The target is an RNA-binding protein from the Terrabacteria group, possibly just one domain of it.

Target sequence: MYLNNEPFQRVKAQTKKIELRLYDEKRQLLKENDFIEFTNRTTLEKITVQIIRLHRYTNFEELYKYFDKISIGYDESDTAHYQDMEQYYSMEEQEKYGVIGIEIELICERANT

Starting antibody Fv, numbered sequentially along each chain: VH: QVQLVQSGAEMKKPGSSVKVSCKASGGTSDYYRIDWVRQAPGQGLEWMGGINAFTGVAKYAEKFQGRLTITADRATNTAYMELSSLRFEDTAIYYCARSDTETGFPGYFDYWGQGTLVTVSS VL: DIVMTQSPLSLPVTPGEPASISCRSNQSRPPGLGDDYLNWYLQRPGQSPQVLIYFASNRYPGVPDRFSGSGSGTDFTLKISRVEAEDVGVYYCMQNRYQIFTFGPGTKVDIK

Predicted structure:
């Protein structure tokens, strides 16, 4: 899966813990404990995360009620608005598919291989 | 590598409609958006609207709301635009353009069709 | 409504010299969502547009490094460090705001 540079860096820093997506046919195949390789869209750097939990909602307005802004990818200076997600997913798309918060944990390499 | 091939030039009378096709080939992802951008003679680029080919959801520039319809056929990887109630001012080259939506956003148009000239004259 | 402006609208250049094109939007990107969704395109004479720069400053793969983008918020700049004859054409900025795309009026770059 691809991420823009800013959200990618926040996953690396372990401050962003919830990835936000449309619950489209591809996301409907995700399972807890699956691994996701994120690729930075601009640098092509890669990181691996594990899915801890999947959180389904009708739309991002509902999702935003349950997560703090840092965990979903905002900075401390940001004001979080659920309408910000319309940059990525129109309200019509959200109504058609629903939305998903993908709770992730960064996989740290261990010296055991 | 992605290639966008558009239907051929059209000669139309005022008040009629035109339908232009855009076939995407060479890609393996169903996650893309097709947008329509026109250019009148000697003028700049004008965004008209676009469709997410996977979700089937379209967005339109306010100027074209009511007379522009954009559709996509996932089975053939072909998007269509239909512009009705044609006017002389609709004489332009109509481009289709693709963006990747794998990250959930149409960011920029990385592939463009060859353009389709639509001429509206009496 | 989003209003995009470009300056200059016509830019005669001498090959080998630098060029600079400004783009301004009356609306910035949505707060807190990461990158500036401003892109630059080149349309060479008789050709379809092609992307040069995405998200303000990222060169699309294969674009020569003499092209660079900068800026944030409402003010953006495209620079060509050393203009070549193949750089002739019209340069457009485009803002993507809530999946509504707005092109600037274009800057025509010609050999002087």
């Amino acid at each position: 899966m691809y991420l823009n540079n800013e959200p990618f860096q926040r996953v690396k820093a372990q401050t962003k813990k919830i990835e936000l997506r449309l619950y489209d046919e591809k996301r409907q195949l995700l399972k807890e404990n699956d691994f996701i390789e994120f690729t930075n869209r601009t640098t092509l750097e890669k990181i691996t995360v594990q899915i801890i939990r999947l959180h389904r909602y009708t739309n991002f307005e509902e999702l935003y009620k349950y997560f703090d802004k840092i965990s979903i990818g905002y900075d401390e200076s940001d004001t979080a608005h659920y309408q910000d997600m319309e940059q990525y997913y129109s309200m019509e798309e959200q109504e058609k598919y629903g939305v998903i918060g993908i709770e992730i944990e960064l996989i740290c390499e261990r010296a055991n291989t | 590598q992605v290639q966008l091939v558009q239907s051929g030039a059209e000669m139309k009378k005022p008040g009629s409609s035109v339908k232009v096709s855009c076939k995407a080939s060479g890609g393996t992802s169903d996650y893309y958006r097709i947008d329509w951008v026109r250019q009148a003679p000697g003028q700049g680029l004008e965004w008209m609207g676009g469709i997410n080919a996977f979700t089937g959801v379209a967005k339109y520039a306010e100027k074209f709301q009511g007379r522009l319809t954009i559709t996509a056929d996932r089975a053939t990887n072909t998007a269509y635009m239909e512009l009705s109630s044609l006017r002389f001012e609709d004489t332009a080259i109509y481009y289709c353009a693709r963006s990747d939506t794998e990250t959930g956003f149409p960011g920029y148009f990385d592939y463009w069709g060859q353009g389709t000239l639509v001429t509206v004259s009496s | 409504d989003i209003v995009m402006t470009q300056s200059p609208l016509s830019l005669p250049v001498t090959p080998g010299e630098p060029a600079s094109i400004s783009c301004r939007s009356n609306q910035s990107r949505p707060p807190g969502l990461g990158d500036d969704y401003l892109n630059w395109y080149l349309q060479r004479p008789g050709q379809s547009p092609q992307v040069l720069i995405y998200f303000a400053s990222n060169r699309y793969p294969g674009v020569p490094d003499r092209f660079s983008g900068s800026g944030s918020g409402t003010d953006f700049t495209l620079k060509i460090s050393r203009v070549e004859a193949e750089d002739v054409g019209v340069y457009y900025c485009m803002q993507n705001r809530y999946q509504i795309f707005t092109f600037g009026p274009g800057t025509k770059v010609d050999i002087k």

Every structure and binding effect here is computed and, however plausible, has not been measured.

## Design 1: heavy E102I

Heavy E102I, in CDR-H3, scores below the starting design and is dropped. The glutamate forms a salt bridge with the target's Lys26 and a backbone hydrogen bond to its Arg21. Isoleucine loses both and keeps only the packing on target Tyr2, which suggests that the negative charge matters here.

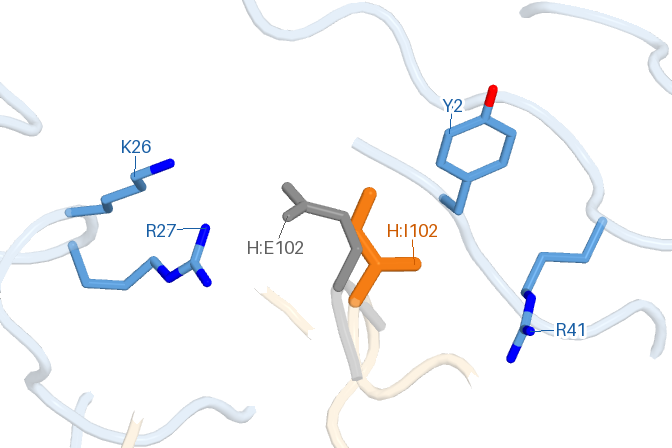
Heavy E102I near target Tyr2, Lys26 and Arg41, with the old side chain gray, the new one orange and target residues blue. These views use one predicted model apiece and draw its polar contacts as dashes; some don't hold up in repeat predictions, and the text doesn't count them.

## Design 2: heavy F105Y

Heavy F105Y, also in CDR-H3, leaves the modelled interaction about as strong and is not kept. Phenylalanine packs on the target's Tyr88. Tyrosine only grazes that ring and neighbouring Gln87, and its hydroxyl finds no partner on the target.

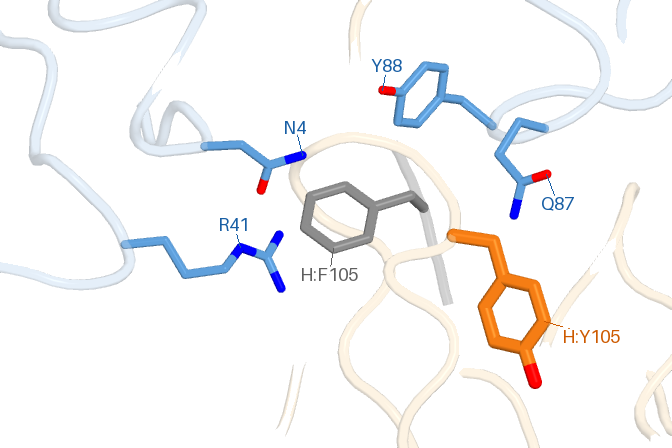
Heavy F105Y beside target Gln87 and Tyr88.

## Design 3: heavy F54N

In CDR-H2, heavy F54N is expected to enhance affinity, and this becomes the working design. Phenylalanine lies against the target's Asp24 and Glu25. Asparagine makes little contact with either, while heavy Tyr31 gains packing on Asp24. A small polar group may suit this acidic patch better than a greasy ring.

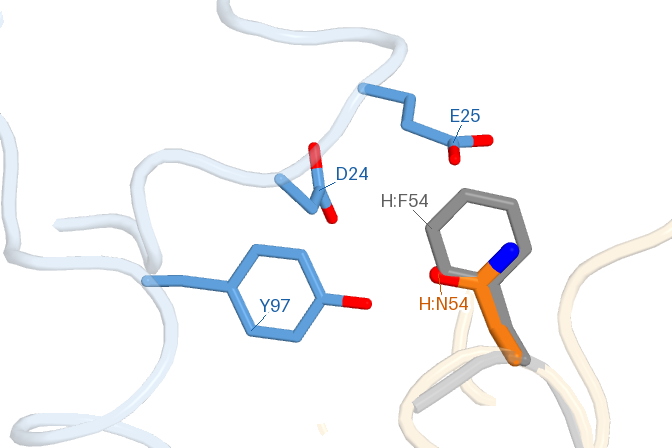
Heavy F54N with target Asp24, Glu25 and Tyr97.

## Design 4: light Y98L

Light Y98L, in CDR-L3, scores level with the working design, so tyrosine stays. Leucine preserves both the packing on target Glu86 and Gln87 and the backbone hydrogen bond to Gln87. The aromatic ring appears dispensable.

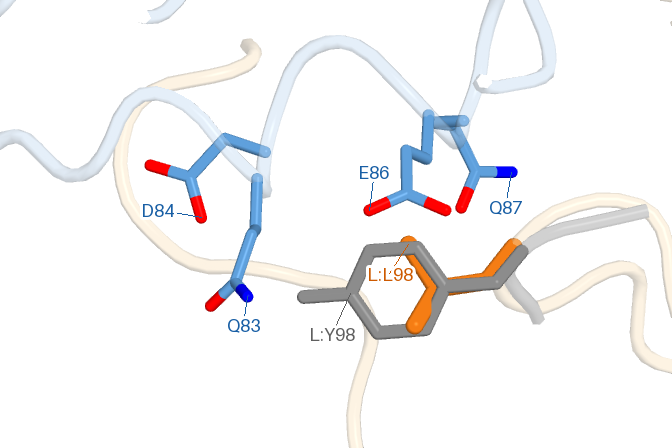
Light Y98L next to target Glu86 and Gln87.

## Design 5: light G32F

Predicted affinity hardly moves with light G32F, in CDR-L1, and the edit is set aside. Glycine scarcely reaches the target, whereas phenylalanine packs on its Tyr74, Asp84, Met85 and Tyr88. Light Leu33 and Tyr37 lose packing on target Asp84 and Tyr88 respectively, perhaps cancelling the gain.

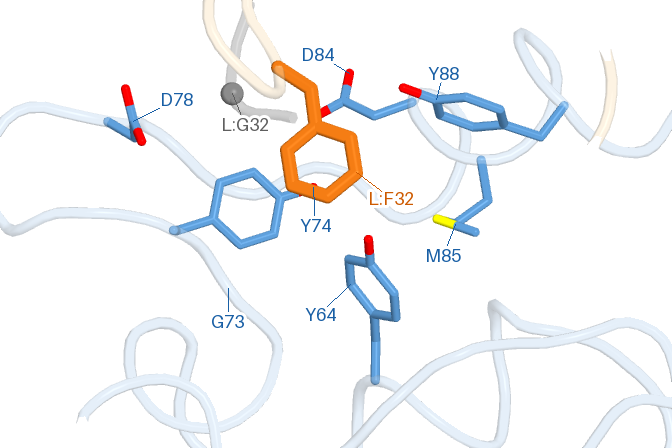
Light G32F among target Tyr74, Asp84, Met85 and Tyr88.

## Design 6: light Q99K

Light Q99K, in CDR-L3, is predicted to destabilize the complex severely and is discarded. Glutamine donates hydrogen bonds to the target backbone at Glu86 and Tyr88. Lysine keeps only the second, though it adds a salt bridge to target Glu93. Light Leu33 and Tyr37 also come off target Tyr88, so the new charge pair may come at the expense of the surrounding fit.

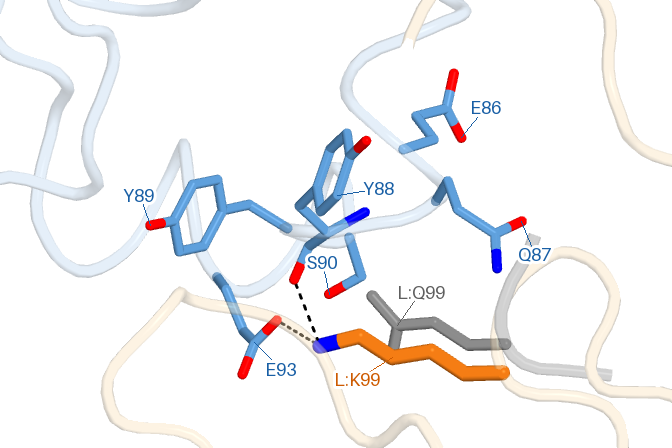
Light Q99K with target Glu86, Tyr88 and Glu93.

## Design 7: heavy V57Q

With heavy V57Q, in CDR-H2, the modelled interaction gets weaker, and valine is retained. Both side chains pack on the target's Glu92 and Glu93, so the local contacts don't explain the drop. Farther away, light Leu33 loses its packing on target Asp84 and Tyr88.

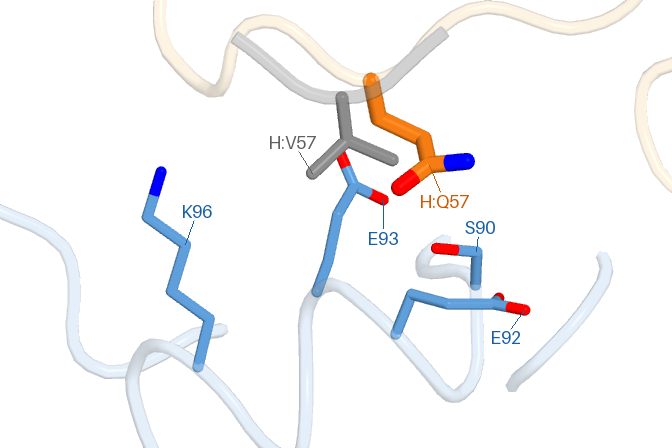
Heavy V57Q against target Glu92 and Glu93.

## Design 8: light P30Y

Light P30Y, in CDR-L1, makes no real difference to predicted affinity and is not adopted. Proline just brushes the target's Gln87, and tyrosine makes no lasting contact. The position seems peripheral.

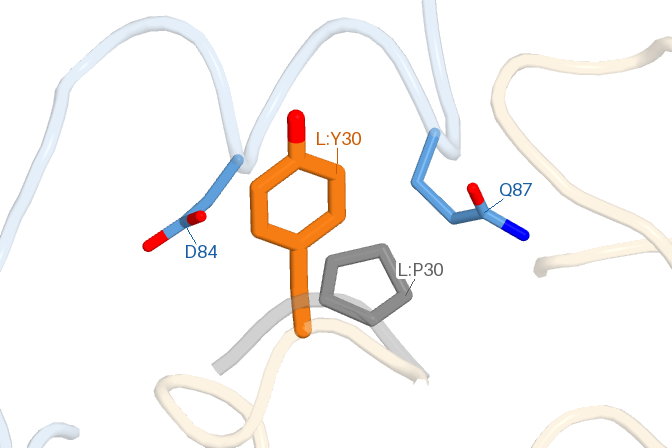
Light P30Y near target Asp84 and Gln87.

## Design 9: light Q99E

Light Q99E scores far below the working design and is rejected. Unlike glutamine, a charged glutamate cannot donate hydrogen bonds to the target's backbone carbonyls, and it sits close to the like charge of target Glu93. With both charges faring badly, the site appears to prefer a neutral donor.

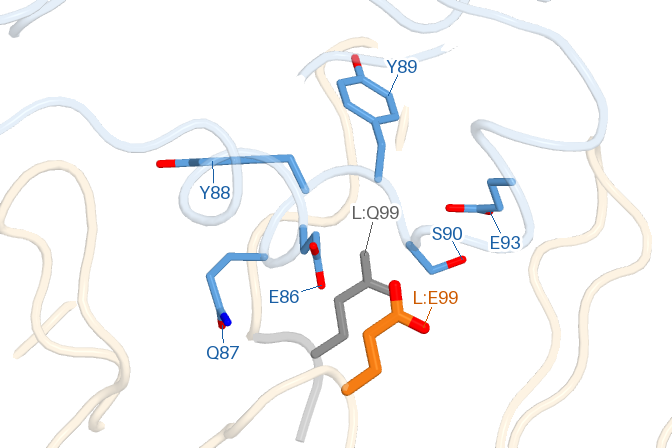
Light Q99E with target Glu86, Tyr88 and Glu93.

## Design 10: light N96S

For light N96S, in CDR-L3, the complex is predicted to be about equally stable, and asparagine stays. Serine keeps a hydrogen bond to the target's Gln87 but loses the backbone one. Light Gln99 also lets go of target Glu86, so that bond alone probably doesn't account for the large drops at position 99.

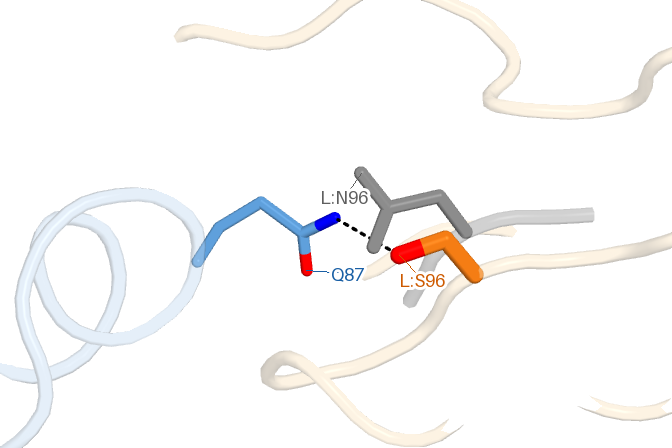
Light N96S beside target Gln87.

## Design 11: heavy V57H

Heavy V57H is expected to reduce affinity and is left behind. Histidine keeps valine's packing and even adds hydrogen bonds to target Ser90 and Glu92. As with glutamine, however, light Leu33 loses contact with target Asp84 and Tyr88. A larger residue here may shift how the whole antibody sits.

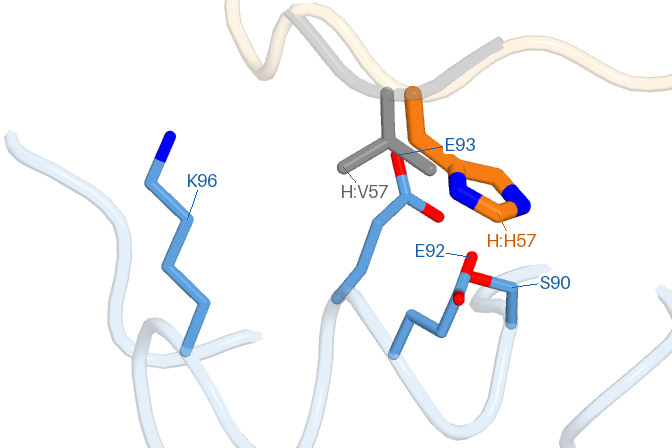
Heavy V57H with target Ser90, Glu92 and Glu93.

## Design 12: heavy N52R

The modelled interaction gets stronger with heavy N52R, in CDR-H2, which joins F54N in the working design. Asparagine offers a hydrogen bond to the target's Glu93. Arginine forms a salt bridge there, packs on target Tyr89 and hydrogen bonds to the backbone of target Tyr88. Its reach and charge seem well matched to this acidic helix.

Elsewhere, heavy Thr103 gains packing on target Leu3 and Asn4, while light Tyr37 loses its hold on target Tyr88.

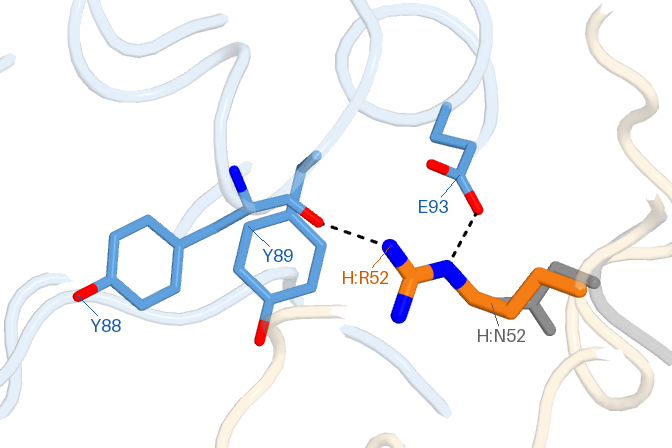
Heavy N52R with target Tyr88, Tyr89 and Glu93.

## Design 13: heavy P106W

Heavy P106W, in CDR-H3, scores below the working design, so proline remains. Tryptophan packs on the target's Tyr88, which proline hardly reaches. But heavy Glu102 and Thr103 lose packing on target Tyr2, Leu3 and Asn4, suggesting that the bulky ring or the loss of proline's stiffness displaces the loop.

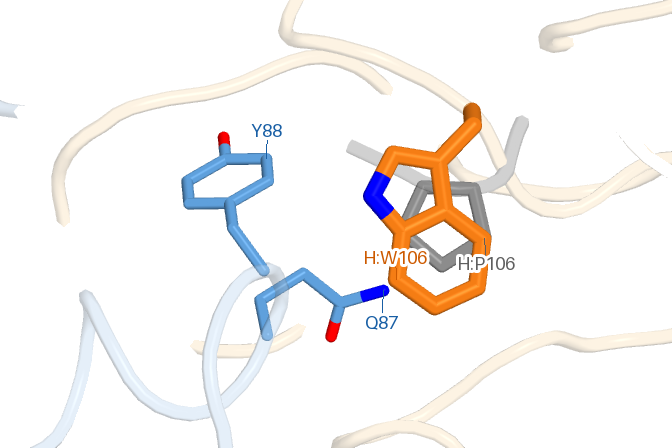
Heavy P106W beside target Gln87 and Tyr88.

## Design 14: light G32S

Light G32S has little effect on modelled binding and is not carried forward. Serine adds packing on target Tyr74 and Asp78 and a hydrogen bond to target Asp84. That bond may do little more than replace one to water.

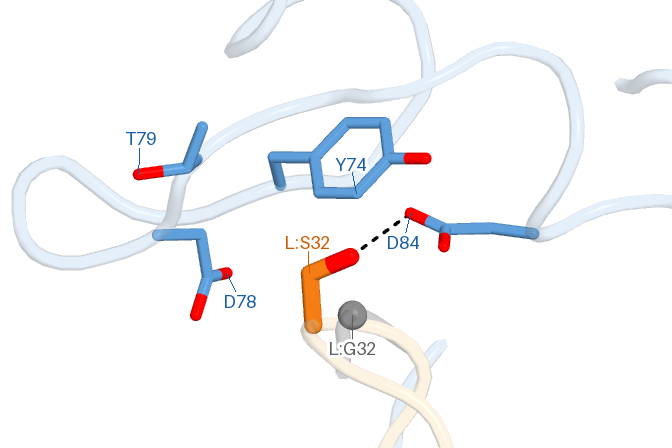
Light G32S with target Tyr74, Asp78 and Asp84.

## Design 15: heavy F105R

Heavy F105R is predicted to destabilize the complex and is dropped. Arginine still packs on target Tyr88 but trades target Gln87 for Asn4. Heavy Glu102 and Thr103 lose the same packing as with P106W. Since tyrosine is tolerated, an aromatic ring here may help keep CDR-H3 seated.

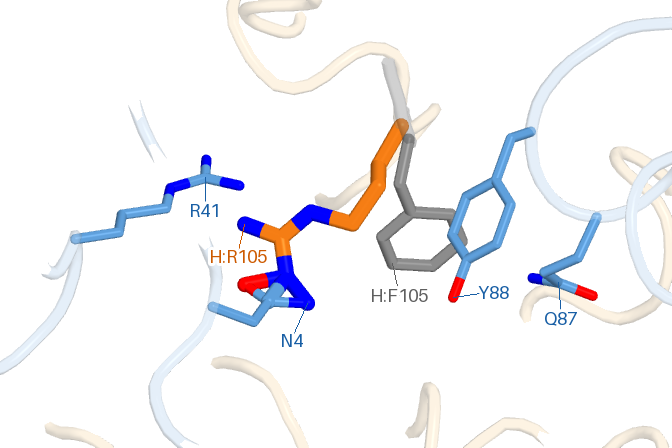
Heavy F105R with target Asn4, Gln87 and Tyr88.

## Design 16: light G32I

Light G32I scores above the working design and is carried forward. Isoleucine packs on the target's Tyr74, Asp84 and Met85, where glycine offers almost nothing. CDR-H3 also gains hydrogen bonds, from heavy Thr103 to target Asn4 and from the backbone of heavy Phe105 and Pro106 to target Arg41.

Phenylalanine reaches the same patch without benefit, so hydrophobic contact alone is not enough. Isoleucine's compact, branched shape may fit better, although the phenylalanine design also lacks heavy N52R.

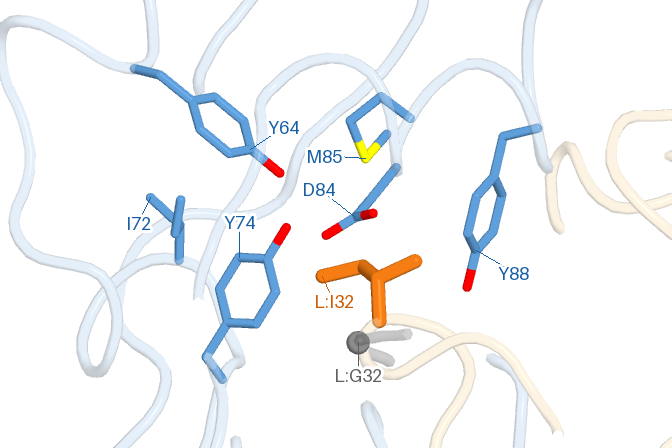
Light G32I among target Tyr74, Asp84 and Met85.

## Design 17: light Y98A

With light Y98A, expected affinity is essentially unchanged, and tyrosine is kept. Alanine gives up packing on target Asp84 and Gln87 but retains Glu86 and the backbone hydrogen bond to Gln87. Together with the leucine result, this suggests that the main chain does the useful work.

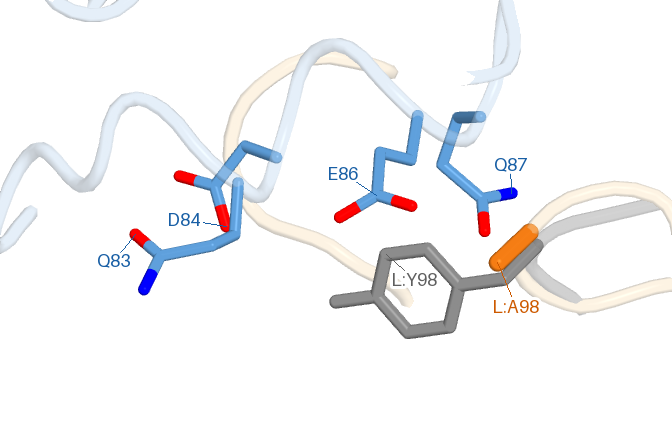
Light Y98A near target Asp84, Glu86 and Gln87.

## What the target wants

The best design combines heavy F54N, heavy N52R and light G32I. It scores far above the start, and its interface is predicted with confidence.

Final sequence: VH: QVQLVQSGAEMKKPGSSVKVSCKASGGTSDYYRIDWVRQAPGQGLEWMGGIRANTGVAKYAEKFQGRLTITADRATNTAYMELSSLRFEDTAIYYCARSDTETGFPGYFDYWGQGTLVTVSS VL: DIVMTQSPLSLPVTPGEPASISCRSNQSRPPILGDDYLNWYLQRPGQSPQVLIYFASNRYPGVPDRFSGSGSGTDFTLKISRVEAEDVGVYYCMQNRYQIFTFGPGTKVDIK

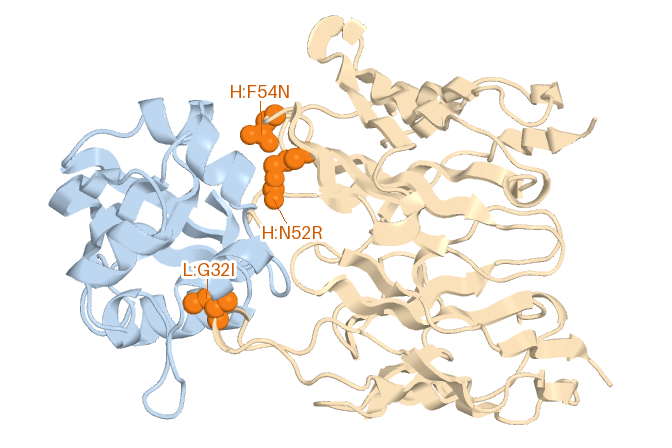
The final complex, with the target pale blue, the binder pale orange and side chains that differ from the start as orange spheres.

Around the target's Glu93, the predictions favor arginine at heavy 52 and a compact valine at heavy 57. Beside its acidic Asp24 and Glu25, they prefer asparagine to phenylalanine at heavy 54. Light 99 does best as a neutral glutamine that bonds to the target backbone, and light 32 as an isoleucine against target Tyr74 and Met85.

In CDR-H3, they favor glutamate at heavy 102 facing target Lys26, an aromatic ring at heavy 105 and proline at heavy 106, with heavy Thr103 resting on the target's N-terminal residues. Light 30, 96 and 98 tolerate the replacements tried.

The changes to avoid, by these predictions, are either charge at light 99, larger polar residues at heavy 57, loss of the acid at heavy 102, and edits that lift CDR-H3 off the target's N-terminus. A new contact is expected to help only when the rest of the interface can accommodate it.